# Fitting a helical minibinder to a galactitol transporter subunit

This site on the PTS galactitol transporter subunit IIB from Bacillaceae posed a mixed chemical problem: one binder face had to accommodate a glycine- and threonine-rich loop, a hydrophobic patch and charges of both signs. All structures and binding outcomes here were computed, and none was measured.

Target sequence: MNKIIVACGTGVATSTSVIEQIREYLESNGYQAEFYQCRTSEIASQIQSVNPDVIVSTAEVNLDTDIPVLRGVPFLTGLGVEEVNEEIKSYLQRG

Starting 93-residue minibinder: SSEEERRAVLRLIADYIAEIREVGDYLADYVRRGSISKDDALRKYENDVEEMVRDLDEETRHLEDREIERLLEEFEREAERLIEDFRERIENQ

Here is the predicted structure of the unmutated complex.
Amino acid sequence: MNKIIVACGTGVATSTSVIEQIREYLESNGYQAEFYQCRTSEIASQIQSVNPDVIVSTAEVNLDTDIPVLRGVPFLTGLGVEEVNEEIKSYLQRG
Amino acid sequence: SSEEERRAVLRLIADYIAEIREVGDYLADYVRRGSISKDDALRKYENDVEEMVRDLDEETRHLEDREIERLLEEFEREAERLIEDFRERIENQ
Repeated sequence: MNKIIVACGTGVATSTSVIEQIREYLESNGYQAEFYQCRTSEIASQIQSVNPDVIVSTAEVNLDTDIPVLRGVPFLTGLGVEEVNEEIKSYLQRG
Repeated sequence: SSEEERRAVLRLIADYIAEIREVGDYLADYVRRGSISKDDALRKYENDVEEMVRDLDEETRHLEDREIERLLEEFEREAERLIEDFRERIENQ
């Protein structure tokens, strides 16, 4: 099962919106994923428990990890959304 | 305690400010690349920041504390300053 951490600097409503945009794109393209939301300050601790395939963060983070960390700001601005969704998908397995 | 609530609100404000700045950096880059006009970027930035201010207000409106109200008012003024700083930034790049 694909696992995605979505981290926002702000509250739950923002994270939920980002997750729904990603979920909608992935499902329409034949992908499924489990989503784990947290604040950007919590990402390091969440990596150990989740072991995600990709991390999407709306704020800059300095992490010592091999897991891909993608910039989630496109989901806030509406600019470059397809490009970031395609990059997310590139780290996942269909089905 | 009230002190713990005030510290939590300060952390939350710091998180919102960081996100506001990240959005600004992203939009400023799009302007620099010529992918969006200055006017459109400013309009979008204003809208995004205003939405974040509303979100924080909704997250904190159940708290009945005068110091928290003061902190939130200060945040709103800082958000306005960040919008103005963004306007100047994209005009000068």

Each candidate was made from, and compared with, the current lead, meaning the best design so far. Mutations were always in the binder, and target residues are identified as such.

## The glutamates of the first helix

Leucine in place of Glu22 was predicted to impair binding severely. The glutamate had formed a salt bridge with target Arg71 and rested against target Ala59 and Val73, close to the like charge of target Glu60. The candidate could not be placed reliably, leaving leucine's contacts unknown.

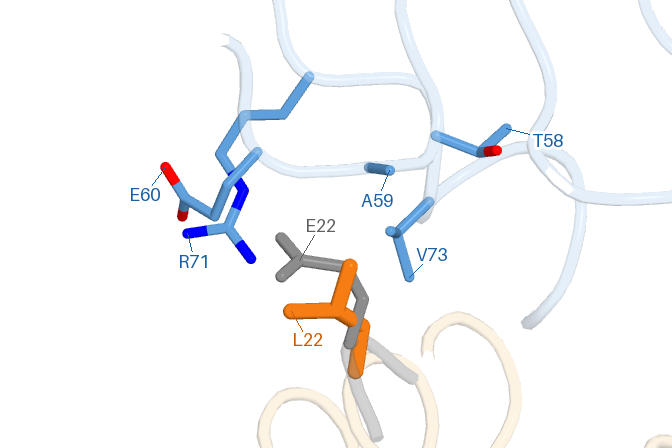
Leucine in place of Glu22 near target Glu60 and Arg71, with the old side chain gray, the new one orange and target residues blue. Dashes in these pictures mark polar contacts in a single prediction; the description keeps to bonds found in a majority of the models.

With tyrosine in place of Glu19, the modelled interface deteriorated sharply. Glu19 had hydrogen-bonded to the target's Thr10, Thr58 and Gly9 backbone. No dependable complex emerged, perhaps because the ring was too bulky for that polar niche.

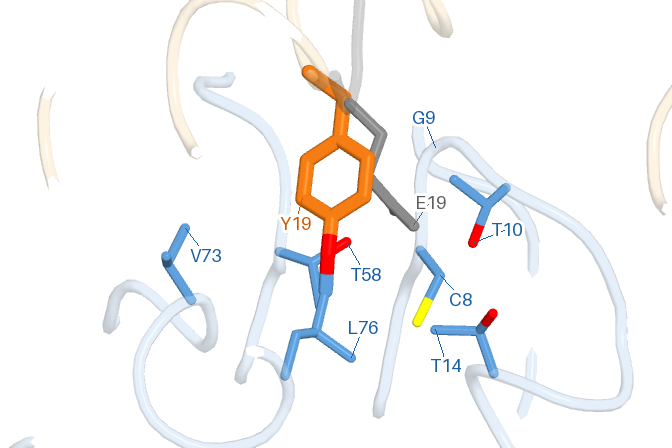
Tyrosine in place of Glu19 near target Gly9, Thr10 and Thr58.

Threonine in place of Glu19, together with leucine in place of Glu22, came out about level in the prediction and was not kept. Thr19 touched target Thr10 without the old hydrogen bonds, Leu22 lay against target Ala59 and Glu60, and binder Tyr16 gained a hydrogen bond to the target's Gly11 backbone. These contacts did not explain why leucine was tolerated alongside threonine.

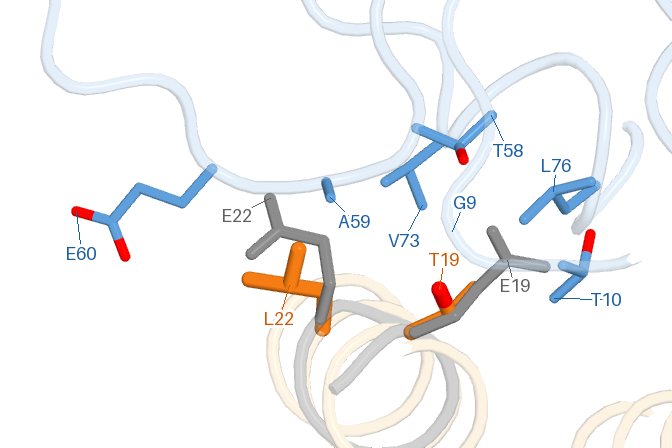
Threonine in place of Glu19 and leucine in place of Glu22, near target Thr10, Ala59 and Glu60.

## The second helix and the hydrophobic rim

A candidate with lysine in place of Tyr30 and leucine in place of Glu59 was predicted to bind far worse. Tyr30 had leaned on target Leu79, and Glu59 had paired with target Arg39. No trustworthy arrangement was found, and either mutation could have been responsible.

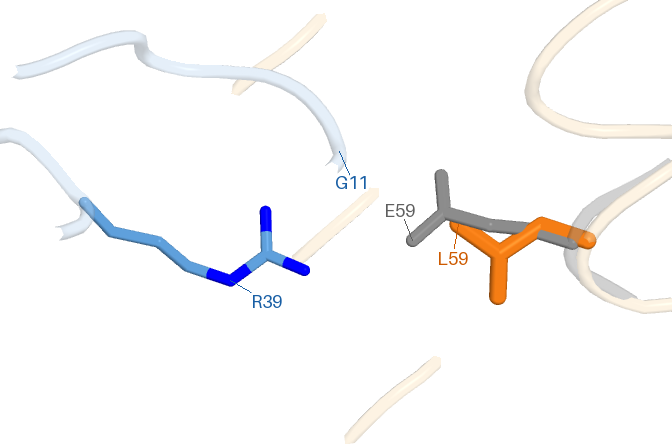
Leucine in place of Glu59, overlaid on the earlier design's pose near target Gly11 and Arg39.

Glutamine in place of Met52 was predicted to boost binding, and this candidate became the current lead. Glutamine preserved methionine's contact with target Thr10 and added a hydrogen bond to it, suggesting that a polar tip suited this loop. Elsewhere, binder Tyr16 bonded to the target's Gly11 backbone, while binder Ile36 and Lys44 met target Leu79, the lysine giving up its packing against target Thr77.

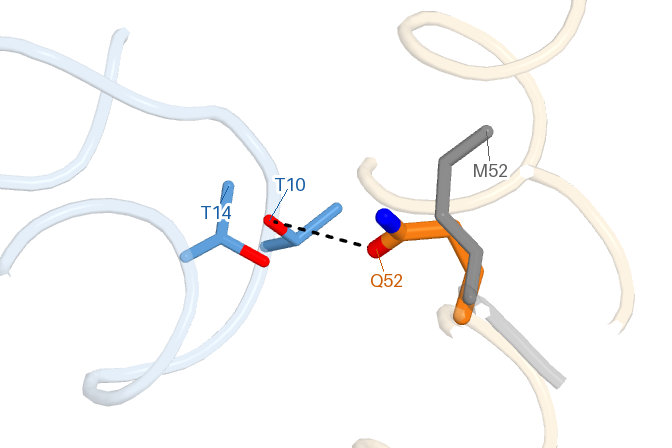
Glutamine in place of Met52 near target Thr10 and Thr14.

With tryptophan in place of Tyr30 and glutamate in place of Asp55, the modelled interface improved, and both were carried forward. The larger ring covered target Gly80 as well as Leu79. Asp55 had bonded to the target's Gly11 backbone, whereas Glu55 also reached the backbone of target Ala13 and Thr14 and the latter's hydroxyl. Exposed amides at the start of a helix generally welcome a carboxylate, although neither mutation could be credited alone.

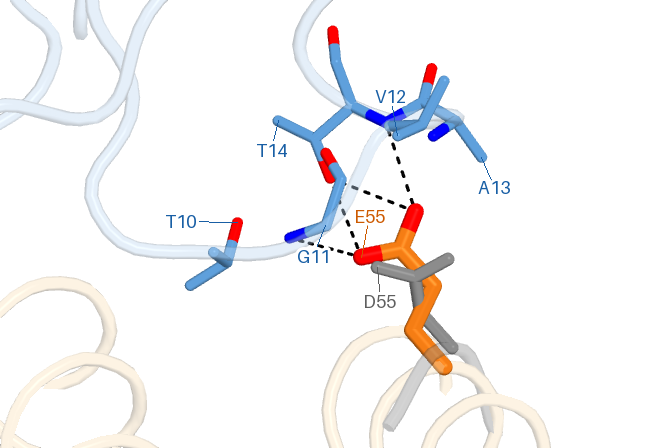
Glutamate in place of Asp55 near target Gly11, Ala13 and Thr14.

Serine in place of Trp30 came out far behind in the prediction. Where tryptophan had covered target Leu79 and Gly80, serine only grazed the leucine, and binder Glu22 lost contact with target Val73. This rim appeared to need a broad side chain.

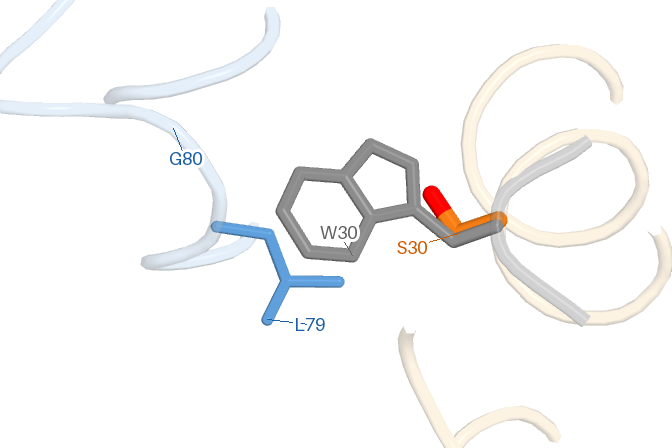
Serine in place of Trp30 near target Leu79 and Gly80.

## The middle of the first helix

Threonine in place of Glu22 left predicted binding essentially unchanged, so the current lead stayed. Thr22 merely brushed target Thr58 and Val73, and target Arg71 lost both its salt bridge and its contact with binder Tyr26. Relief of the repulsion from target Glu60 may have offset those losses.

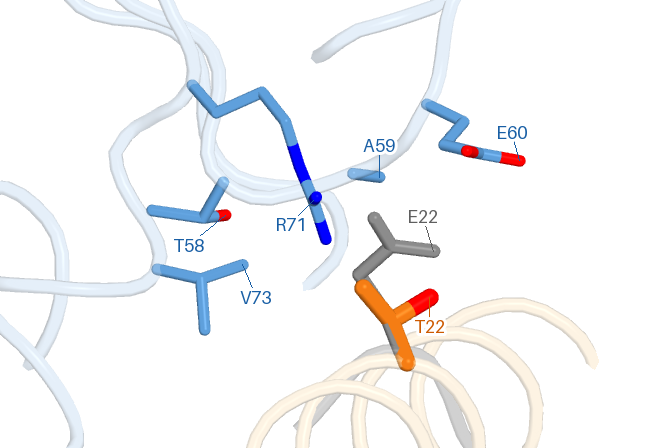
Threonine in place of Glu22 near target Thr58, Glu60, Arg71 and Val73.

Histidine in place of Leu27 was predicted to diminish binding greatly. Leucine had nestled against target Thr77, where a polar ring may have fitted poorly, but no reliable complex was available to show this.

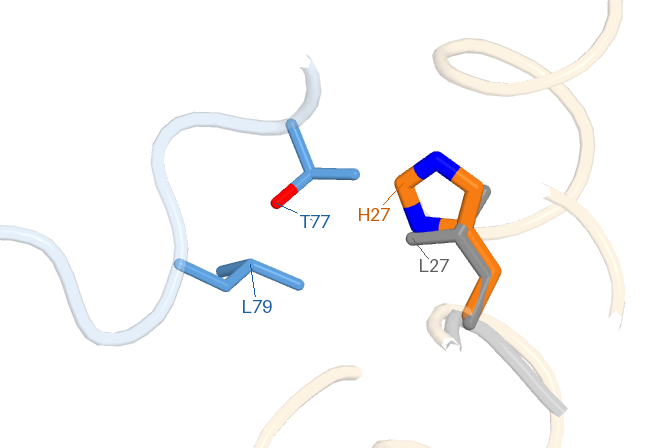
Histidine in place of Leu27, superimposed on the earlier design's pose near target Thr77 and Leu79.

Tyrosine in place of Leu27 also made the modelled interface deteriorate badly. The binder's placement became uncertain, plausibly because the space beside target Thr77 could not take a large ring.

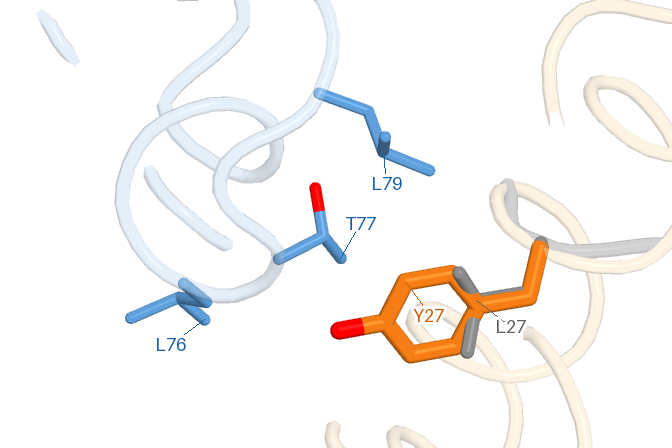
Tyrosine in place of Leu27, overlaid on the earlier design's pose near target Leu76, Thr77 and Leu79.

The candidate with glycine in place of Leu27 was predicted to bind much worse. It too lacked a convincing docked position. Glycine removed the side chain that had met target Thr77 and may also have loosened the helix.

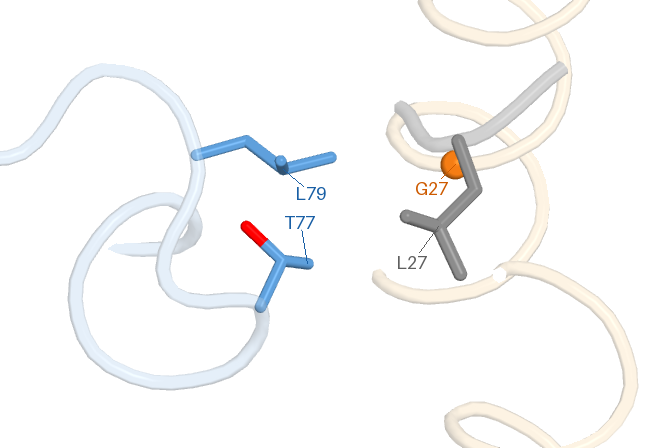
Glycine in place of Leu27 near target Thr77 and Leu79.

Isoleucine in place of Leu27 came out behind in the prediction, though less drastically. It still touched target Thr77, as binder Lys44 now did, but binder Glu55 lost its hydrogen bond to target Gly11, and binder Glu59 its salt bridge with target Arg39. Branching nearer the backbone may have shifted how the binder sat.

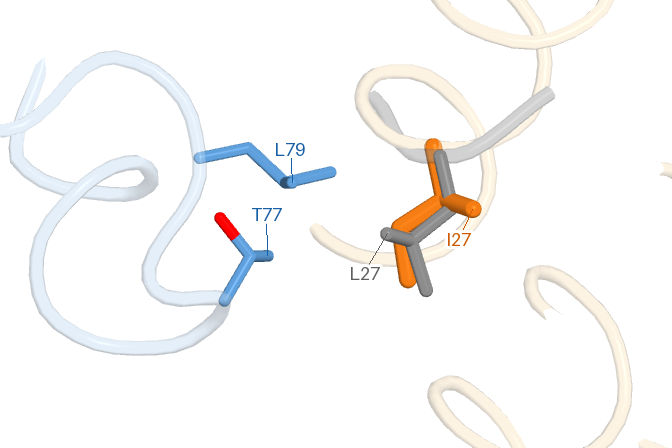
Isoleucine in place of Leu27 near target Thr77 and Leu79.

## Around the target's glycine-rich loop

Proline in place of Asp15, combined with aspartate in place of Glu55, was predicted to impair binding heavily. Asp15 had touched target Gly9, and Glu55 had bonded to target Gly11, Ala13 and Thr14. Proline could have distorted the helix and aspartate could have fallen short, but the complex was too uncertain to tell.

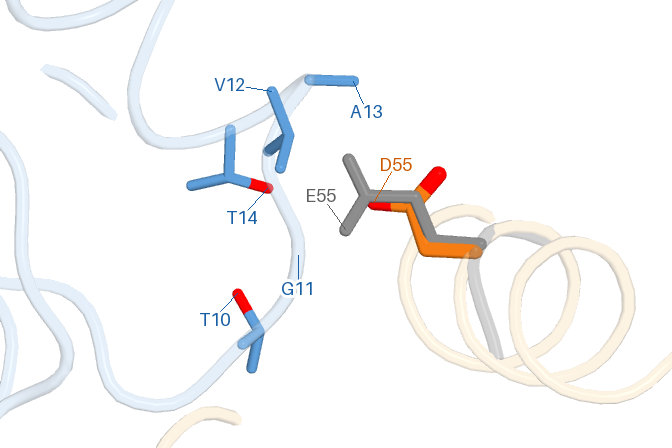
Aspartate in place of Glu55, superimposed on the earlier design's pose near target Gly11, Ala13 and Thr14.

With methionine in place of Glu59, the modelled interface deteriorated markedly. The salt bridge to target Arg39 gave way to contact with target Gly11, and binder Val23 parted from target Leu76. New contacts from binder Leu12, Asp15 and Tyr16 to target Arg39, Ser41 and Gly9, respectively, did not compensate, suggesting that the charge pair mattered.

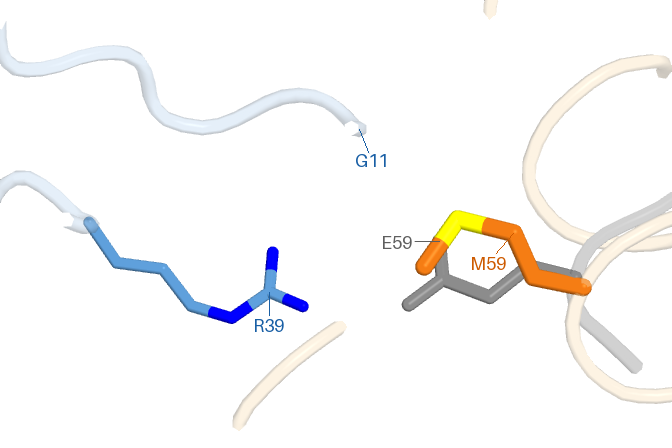
Methionine in place of Glu59 near target Gly11 and Arg39.

Alanine in place of Leu27 plus glycine in place of Gln52 fell far behind in the prediction. Neither small residue kept a stable hold on the target, and binder Lys44 lost its hydrogen bond to the target's Thr77 backbone and its contact with target Leu79. Binder Leu12, Asp15 and Glu19 gained contacts, apparently too little to make up the difference.

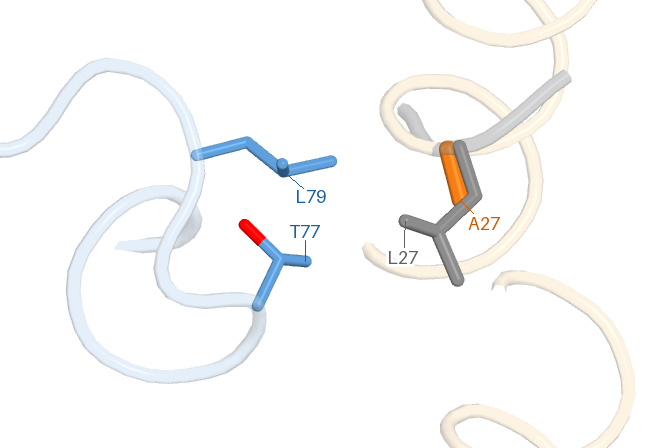
Alanine in place of Leu27 near target Thr77 and Leu79.

## Target Leu76 and the charged edge

Threonine in place of Glu19 plus phenylalanine in place of Asp48 was predicted to improve binding, and both entered the current lead. Thr19 retained contact with target Thr10 but gave up glutamate's hydrogen bonds and its contact with target Leu76. Phe48 now lay against that leucine, whereas Asp48 had had no consistent target partner. Hydrophobic packing plausibly helped, but neither mutation was tried alone.

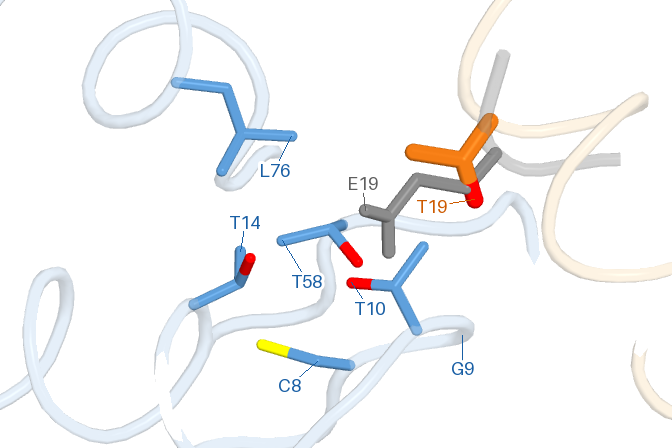
Threonine in place of Glu19 near target Thr10, Thr58 and Leu76.

Arginine in place of Glu22 came out ahead in the prediction and was kept. It exchanged the salt bridge with target Arg71 for one with target Glu60, lay along target Ala59 and Glu60, and hydrogen-bonded to the target's Thr58 backbone. Its reach and positive charge probably let it use more of this edge.

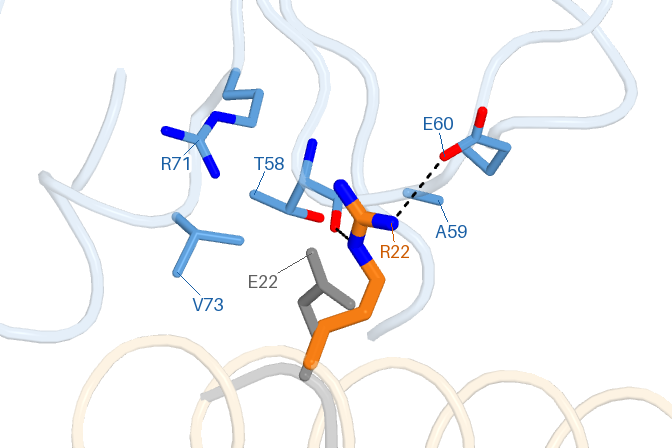
Arginine in place of Glu22 near target Thr58, Ala59, Glu60 and Arg71.

## The whole interface

That candidate was the best overall and was predicted to bind far better than the starting design. It carried the new residues Thr19, Arg22, Trp30, Phe48, Gln52 and Glu55.

Final sequence: SSEEERRAVLRLIADYIATIRRVGDYLADWVRRGSISKDDALRKYENFVEEQVRELDEETRHLEDREIERLLEEFEREAERLIEDFRERIENQ

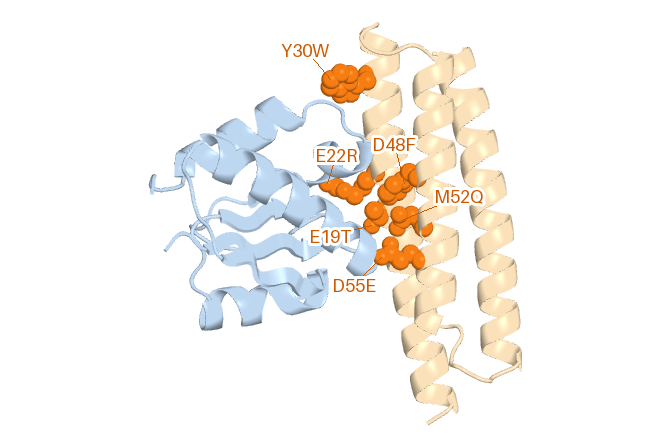
The final complex, with the target pale blue, the binder pale orange and side chains that differ from the start as orange spheres.

On the hydrophobic side, the predictions favored a broad aromatic at binder position 30 over target Leu79 and Gly80, and specifically leucine at 27 against target Thr77. Binder Val23 and Phe48, the latter introduced with a small threonine at 19, covered target Leu76. Binder Tyr26 and Lys44 added packing and hydrogen bonds to the target backbone.

On the polar side, they favored glutamate at binder position 55 for the start of the target helix, and glutamine at 52, whose final partner was target Thr14. The preferred charge pairs were binder Glu59 with target Arg39 and binder Arg22 with target Glu60. The predictions argued against tyrosine at 19, leucine alone at 22, rings, glycine or isoleucine at 27, a small side chain at 30, and a hydrophobic residue at 59.